# Nanobody design against a Nocardiopsis VRR-NUC domain protein

The site on this VRR-NUC domain-containing protein from Nocardiopsis mixes small hydrophobic side chains with charged ones, across helices and a neighbouring strand. A binder has to cover the nonpolar patches without stranding polar groups. All structures and binding effects here are computed rather than measured, and may be mistaken.

Target: MTIADRAAPATETGTIENEIEAYLLESCRAVGFLCWKFTSPGRAGVPDRVVIAPQATVFVEVKRPGGRLRPLQEAVKAKMLRAGAAVYVVDSRSAVDALIAELAAD

Starting nanobody: QVQLQESGGGLVQAGGSLRLSCAASGRTEGLYTMGWFRQAPGKEREFVAAVVIERGKTYNADSVKGRFTISRDNAKNTVSLQMNSLKPEDTAVYYCAAREYGTALATGDDYWGQGTQVTVSS

A model of the two together, with the target as the first chain:
Amino acid sequence: MTIADRAAPATETGTIENEIEAYLLESCRAVGFLCWKFTSPGRAGVPDRVVIAPQATVFVEVKRPGGRLRPLQEAVKAKMLRAGAAVYVVDSRSAVDALIAELAAD
Amino acid sequence: QVQLQESGGGLVQAGGSLRLSCAASGRTEGLYTMGWFRQAPGKEREFVAAVVIERGKTYNADSVKGRFTISRDNAKNTVSLQMNSLKPEDTAVYYCAAREYGTALATGDDYWGQGTQVTVSS
């Protein structure tokens, strides 16, 4: 599998980024996780959400299927990773499902 | 690069069992999670099961809980999906997927196999 193959997954159904983010919110609510908007005033490119679960707190960047992170988003995520943060990228309902299942598992 | 190769798909009667395997090759030392997704014609891809490679922690979608079991073989960088009590609605192309740790911030971190067909007849 190449990077190009990953960029255009079969799960693309015309879903836009807002629909995937709404699904993340709904999925977190269903299992009792907090999913709050994450912002850093004066700093662009931070992940969209912070997800707080019993065993972990993680940041989640939502993107549309086939979309790429912008260079600023990549740089900010790299900084966060170096500082020890867990950052996930979800681009589909199935990616959200996998993340929720991971966070829910003991 | 990491390359993923699925095997074990086929035709099976409802109520039967099937075991899928996915072998990872290449630079596998950075892999964090391996798992399975599936997609039936005209439907969205759905998560099936995954394992956190170093810790052995597994997790499943609710729709297959109790029927499917994911496991790994450390010696061969292989994950297997044991599928029991199969139903016609389990019919799909099953894809192996893998994700790296420490590089989850890059858009190229997920790897995908080519898929293997599972068909469950009544």
């Amino acid at each position: 599998m190449t990077i190009a193959d990953r960029a255009a997954p079969a799960t693309e159904t015309g879903t836009i980024e807002n629909e995937i983010e709404a699904y993340l919110l709904e999925s977190c609510r269903a299992v009792g996780f907090l999913c709050w908007k994450f912002t850093s005033p004066g700093r662009a490119g931070v992940p969209d959400r912070v997800v707080i679960a019993p065993q972990a707190t993680v940041f989640v960047e939502v993107k549309r299927p086939g979309g790429r992170l912008r260079p600023l988003q990549e740089a900010v995520k790299a900084k966060m990773l170096r500082a020890g943060a867990a950052v996930y990228v979800v681009d589909s309902r199935s990616a959200v499902d996998a993340l929720i299942a991971e966070l829910a598992a003991d | 690069q990491v390359q993923l190769q699925e095997s074990g798909g086929g035709l099976v009667q409802a109520g039967g069992s099937l075991r899928l395997s996915c072998a990872a090759s290449g630079r596998t030392e950075g892999l964090y999670t391996m798992g399975w997704f599936r997609q039936a014609p005209g439907k969205e891809r759905e998560f099936v099961a995954a394992v956190v490679i170093e810790r052995g922690k597994t997790y499943n979608a609710d729709s297959v809980k109790g029927r499917f079991t994911i496991s790994r073989d450390n010696a061969k960088n292989t994950v297997s999906l044991q599928m029991n009590s199969l139903k016609p609605e389990d019919t799909a192309v099953y894809y192996c997927a893998a994700r790296e740790y420490g590089t989850a911030l890059a858009t190229g971190d997920d790897y995908w196999g080519q898929g293997t067909q599972v068909t469950v007849s009544s």

Numbering runs sequentially along each chain, without an antibody scheme. Initially, the binder's framework Phe37 and Phe47 and its CDR2 residues Lys57 and Tyr59 meet the target between Ser94 and Ala105. Mutations are always in the binder, and each round is compared with the reference, the best design so far.

Round 1. The mutations are Tyr59 to Asn, Thr103 to Lys and Asp110 to Ile. Tyr59 lies against target Ala101 and Glu102, hydrogen bonding to the latter; the two CDR3 residues have no stable contact. Predicted affinity is far lower. No reliable pose emerges, possibly because Asn cannot cover the helix as a ring does.

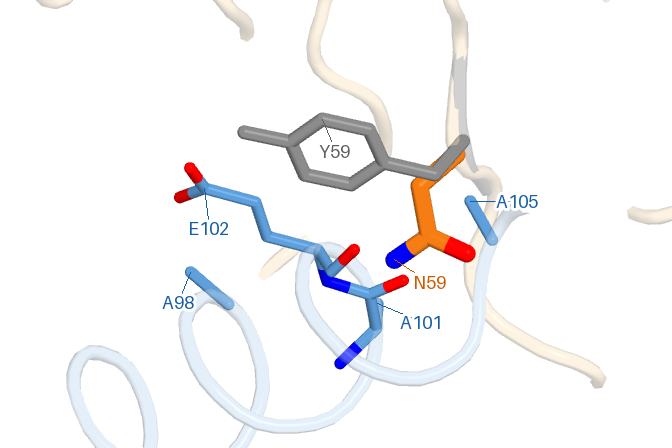
Tyr59 to Asn on the reference pose near target Ala101 and Glu102, with the old side chain gray, the new one orange and target residues blue. Only one of the repeated predictions is pictured each time, with dashes for its possible hydrogen bonds; only those that persist from model to model count as bonds in the text.

Round 2. In CDR3, Gly102 goes to Pro, Thr103 to Ala and Leu105 to Asn. Only Gly102 reaches the target, grazing Leu81. The variant scores far below the reference. Its placement is uncertain, and the sparse original contacts do not explain why, though proline may restrict the loop.

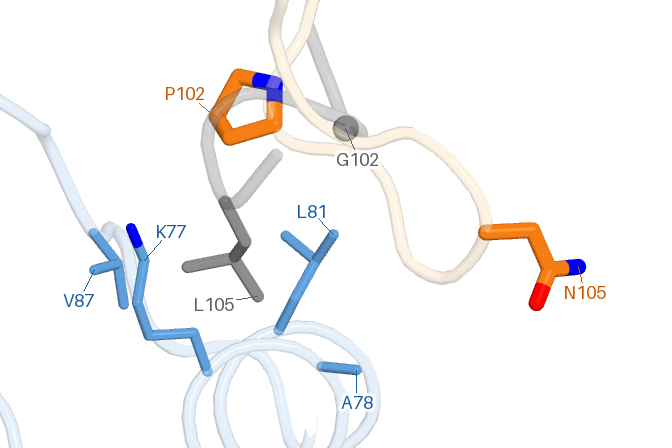
Leu105 to Asn and Gly102 to Pro on the reference pose, near target Lys77, Leu81 and Val87.

Round 3. Tyr59 to Phe removes the hydroxyl facing target Glu102, while Thr107 to Ile and Gly108 to Ser alter CDR3 positions without lasting contacts. The result is a predicted gain, and this becomes the reference. In a shifted pose, Phe59 keeps the ring packing, and target Asp91 hydrogen bonds with the backbones of Ile107 and Ser108 and with the serine hydroxyl. The binder's Tyr32 and Leu105 also reach target Tyr88. Anchoring CDR3 plausibly helps, although no mutation is isolated.

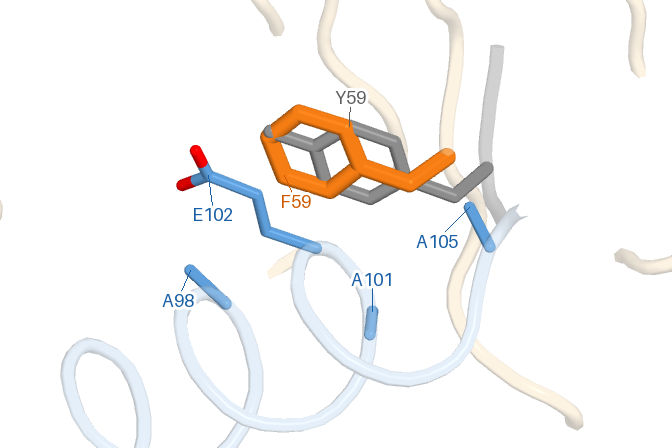
Tyr59 to Phe beside target Ala98, Ala101 and Glu102.

Round 4. Lys57 to Arg comes with Gly102 to Tyr and Leu105 to Ile. Lys57 hydrogen bonds to the target backbone at Glu102 and Ala105, Gly102 skims target Lys77 and Leu81, and Leu105 rests on target Tyr88. This design is inferior by the score. Arg57 keeps the hydrogen bonds and Tyr102 packs against Leu81, but the pose moves, Ile105 disengages and the binder's Ala106 loses its backbone bond to target Val89. The added packing may not repay that loss of strand contact.

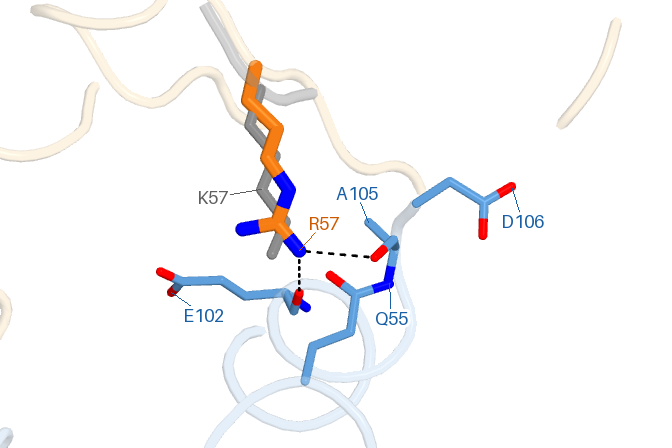
Lys57 to Arg near target Glu102, Ala105 and Asp106.

Round 5. The changes are Tyr32 to His, Thr58 to Ser and Phe59 to Arg. Tyr32, in CDR1, hydrogen bonds to target Tyr88 and Glu102, Thr58 brushes target Ala105, and Phe59 covers the helix. A large predicted loss follows. The complex cannot be placed with confidence; Arg could in principle pair with Glu102, but may be a poor cover for target Ala101.

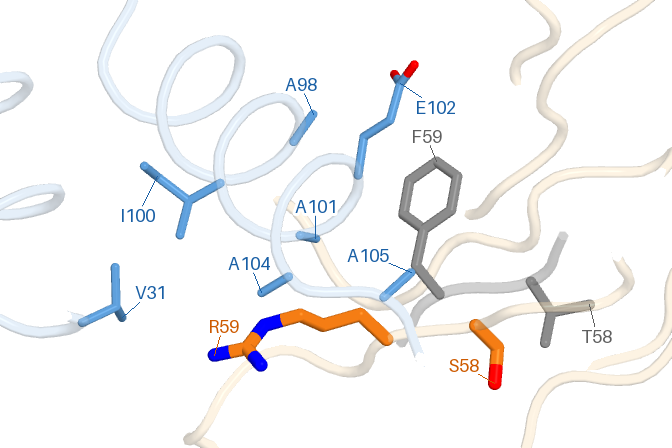
Phe59 to Arg and Thr58 to Ser near target Ala101, Glu102 and Ala105.

Round 6. Phe59 to Pro, Leu105 to Ile and Ser108 to Asp replace residues touching the target's helix, Tyr88 and Asp91, respectively. The design is far inferior by the score. With no dependable pose, the likely causes are proline disturbing the binder's strand and Asp108 repelling Asp91.

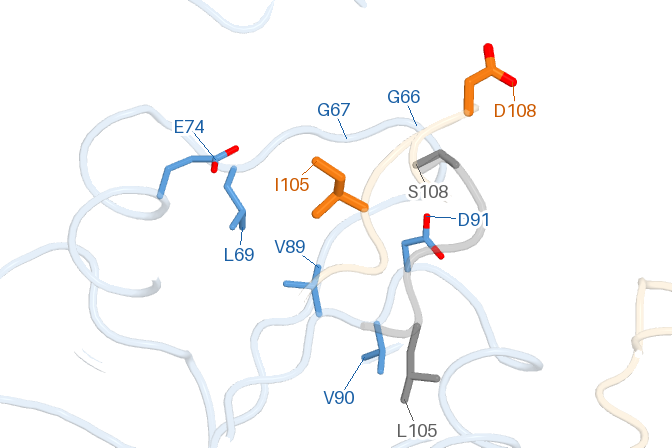
Leu105 to Ile and Ser108 to Asp on the reference pose, near target Val89, Val90 and Asp91.

Round 7. Phe59 to His changes the ring over target Ala101 and Glu102. Thr103 to Arg and Ala104 to Ser change residues that just reach target Lys77 and Val89, respectively. Predicted affinity is much lower. The pose is again unresolved; His is smaller and more polar than Phe, and Arg103 may be repelled by Lys77.

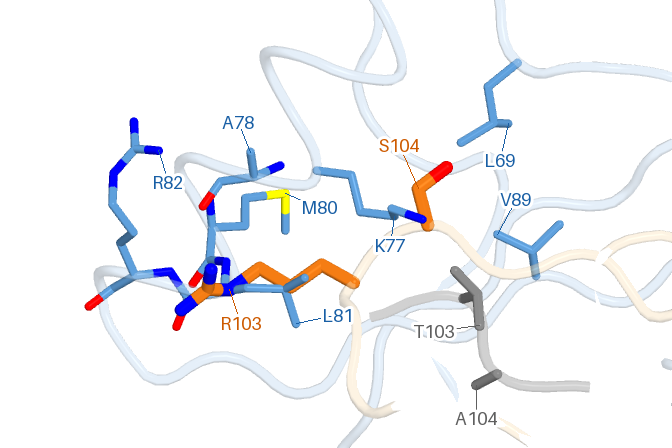
Thr103 to Arg and Ala104 to Ser on the reference pose, near target Lys77, Leu81 and Val89.

Round 8. Tyr32 to Asn, Phe59 to Tyr and Ala104 to Gly affect the CDR1 bonds to target Tyr88 and Glu102, the helix packing and a light touch on target Val89. The variant scores below the reference. Tyr59 regains its bond to Glu102, but Asn32 loses contact. As the pose shifts, the binder's Ala106 and Ile107 lose their backbone bonds to target Val89 and Asp91, which probably matters more than the recovered bond.

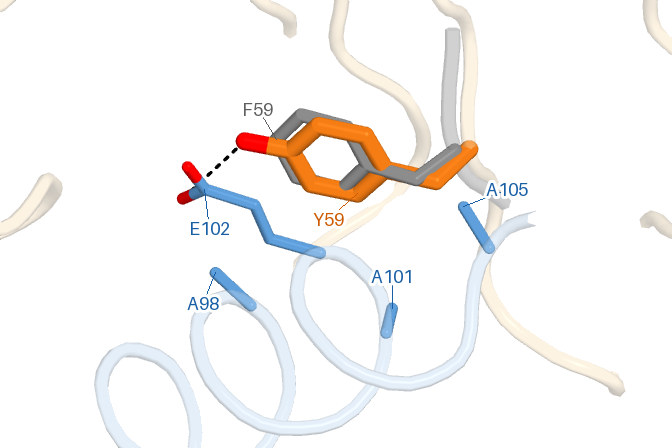
Phe59 to Tyr beside target Ala101 and Glu102.

Round 9. Within CDR3, Thr103 goes to Gly, Ala104 to Ser and Ala106 to Gly. The first two graze target Lys77 and Val89, while Ala106 shares a backbone hydrogen bond with Val89 and packs against it and target Asp91. This design is superior by the score and is carried forward as the reference. The pose shifts and Ser104 takes over the backbone bond to Val89. Binder Ile107 now packs against target Val89 and Val90, and binder Tyr101 against target Leu81, while Tyr32 loses its contacts. The glycines may let the loop settle along the strand.

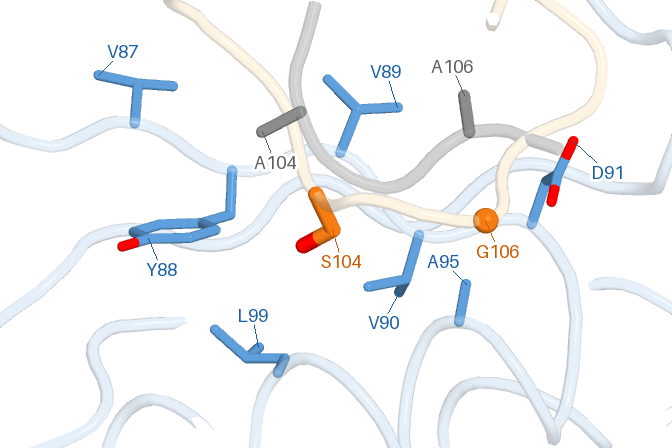
Ala104 to Ser and Ala106 to Gly along target Val87 to Asp91.

Round 10. Val52 to Lys, in CDR2, joins Gly102 to Leu and Ile107 to Asn. Val52 brushes target Glu102, the Gly102 backbone bonds to target Lys77, and Ile107 covers target Val89 to Asp91. Predicted affinity is essentially unchanged, so the reference stays. Lys52 forms a salt bridge with Glu102, Leu102 meets target Ala86 and Tyr88, and Asn107 bonds to the backbone of Val89 and Asp91. These additions seem offset by losses, including the Ser104 backbone bond and Tyr101 packing, and by binder Arg99 approaching the like-charged Lys77.

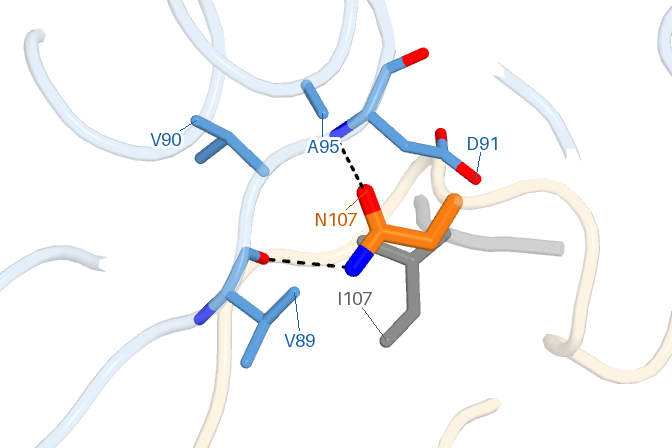
Ile107 to Asn beside target Val89, Val90 and Asp91.

Round 11. The mutations are Phe59 to Tyr on the helix, Tyr101 to Arg at target Leu81, and Ile107 to Thr over target Val89 to Asp91. The variant scores level with the reference and is not kept. Tyr59 packs as Phe does, Arg101 disengages, and Thr107 retains only Asp91. A new hydrogen bond from binder Ser104 to the backbone of target Ala95 may compensate.

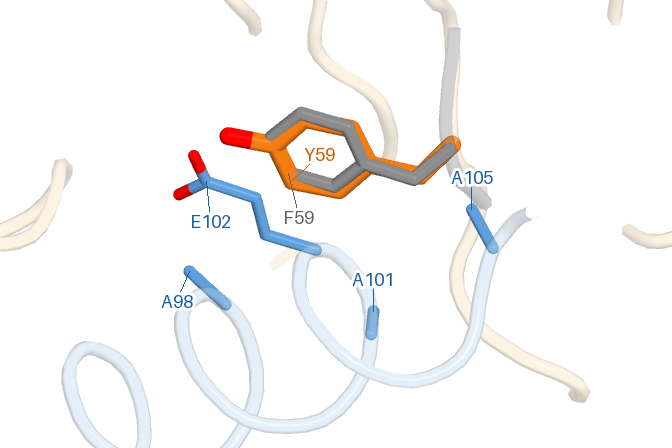
Phe59 to Tyr near target Ala98, Ala101 and Glu102.

Round 12. Phe59 to Tyr recurs, with Arg99 to Val and Ile107 to Gly. Arg99 lightly touches target Tyr88 and Glu102; the others hold the helix and strand as before. There is no clear predicted gain or loss, and the reference stands. Tyr59 keeps its packing, Val99 has no steady partner, Gly107 only skims target Asp91, and Ser104 bonds to the target Val89 backbone through its hydroxyl instead. The Ile107 side chain appears dispensable here.

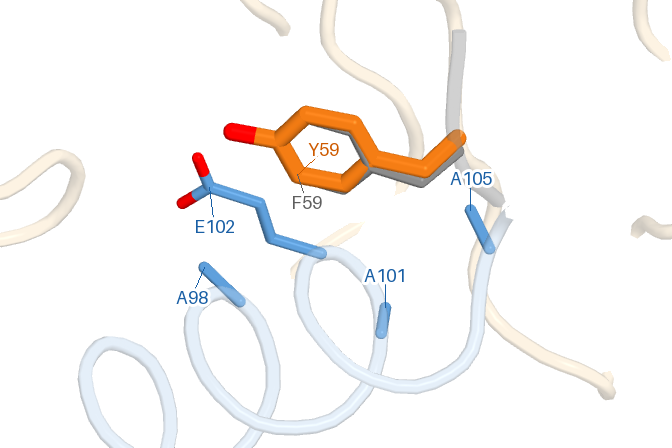
Phe59 to Tyr with target Ala101, Glu102 and Ala105.

Round 13. Arg99 goes to Ile, Tyr101 to His and Ser104 to Ile, altering a marginal contact, the packing on target Leu81 and the backbone bond to target Val89. The design scores far below the reference. In the altered pose, Ile99 and His101 make no sustained contact and Ile104 merely grazes Val89. A bulky, branched residue at 104 may keep the backbones apart.

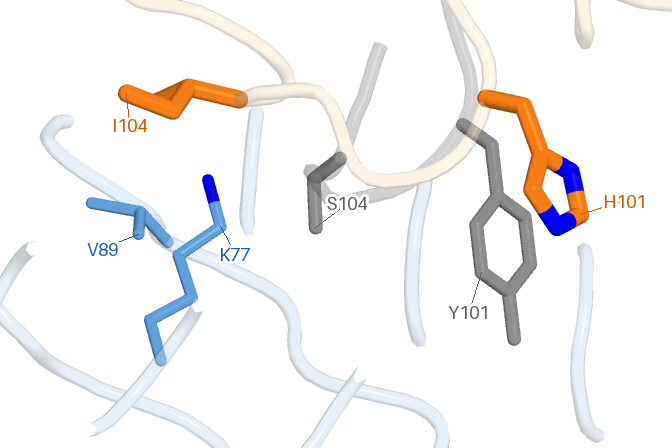
Ser104 to Ile and Tyr101 to His near target Lys77 and Val89, with the old binder laid onto the new pose.

Round 14. Phe59 to Tyr accompanies Tyr101 to Trp and Gly103 to Glu. The old residues meet the target's helix, its Leu81 and, lightly, its Val87 to Val89. Predicted affinity is lower. Tyr59 keeps the helix contacts and Glu103 forms a salt bridge with target Lys77, but Trp101 hardly reaches Leu81, and Ser104 trades its backbone bond for a hydroxyl one. That trade also occurs in round 12, so the added bulk at 101 or 103 is a likelier cause.

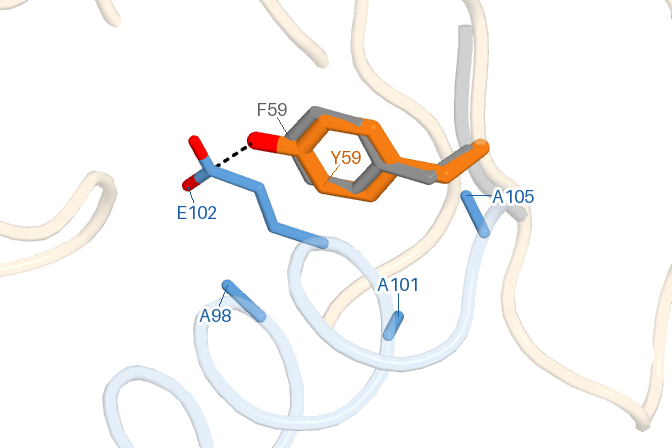
Phe59 to Tyr alongside target Ala98, Ala101 and Glu102.

Round 15. Tyr101 to Gly removes the ring on target Leu81. Gly103 to Pro and Leu105 to Gly change slight contacts with the strand and with target Ala95 and Ala98, respectively. The predicted loss is large. Gly101 loses contact, while Pro103 packs against target Tyr88 and Gly105 makes a backbone bond to target Val87. The loop seems to slip out of register, losing its bonds to target Lys77 and Val89.

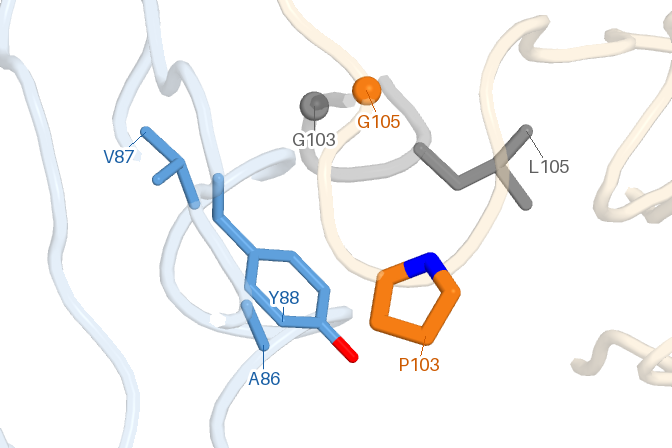
Gly103 to Pro and Leu105 to Gly near target Ala86 to Tyr88, with the old binder laid onto the new pose.

Round 16. Phe59 to Ala, Tyr101 to Phe and Gly106 to Thr alter the helix packing, the target Leu81 contact and a residue skimming target Asp91, Ser92, Ser94 and Ala95. By the score, this variant is far inferior. Ala59 reaches only target Ala101, Phe101 moves to target Ala86, and Thr106 disengages. The shifted pose also loses the bonds from Lys57 to target Glu102 and Ser104 to target Val89, suggesting that both parts of the interface loosen.

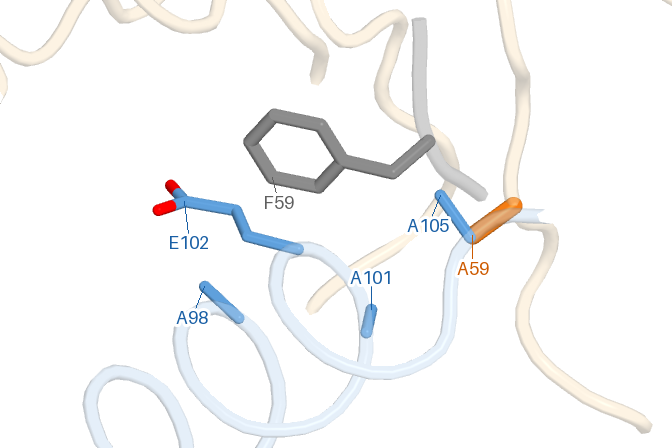
Phe59 to Ala near target Ala101 and Glu102.

The best design comes from round 9 and includes the round 3 mutations. It has a confidently modelled interface and scores far above the start.

Final nanobody: QVQLQESGGGLVQAGGSLRLSCAASGRTEGLYTMGWFRQAPGKEREFVAAVVIERGKTFNADSVKGRFTISRDNAKNTVSLQMNSLKPEDTAVYYCAAREYGGSLGISDDYWGQGTQVTVSS

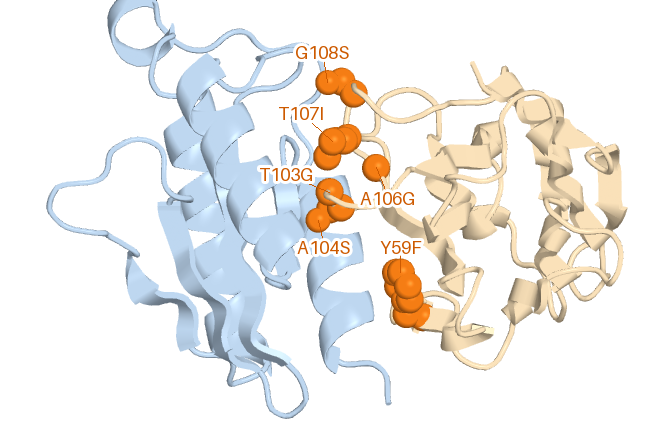
The final complex, with the target pale blue, the binder pale orange and side chains that differ from the start as orange spheres.

The predictions favor a binder that holds both helix and strand. On the helix side, Phe37 covers target Ser94, Phe47 covers target Asp97, Ala98 and Ala101, and Lys57 bonds to the backbone of target Glu102. Framework Glu44 and Arg45 add polar links to target Arg93 and Ser94. Position 59 appears to want Phe or Tyr: every other replacement comes with a large predicted loss, though always alongside other mutations.

On the strand side, the predictions favor a compact CDR3, with Gly103, Ser104 and Gly106 bringing the loop against target Val89, and Ser108 hydrogen bonding to target Asp91. Positions 101 and 107 add packing but tolerate some substitutions. They disfavor proline in this loop, bulk at 103, 104 or 106, and probably an acid facing Asp91. A new salt bridge does not by itself ensure a predicted gain.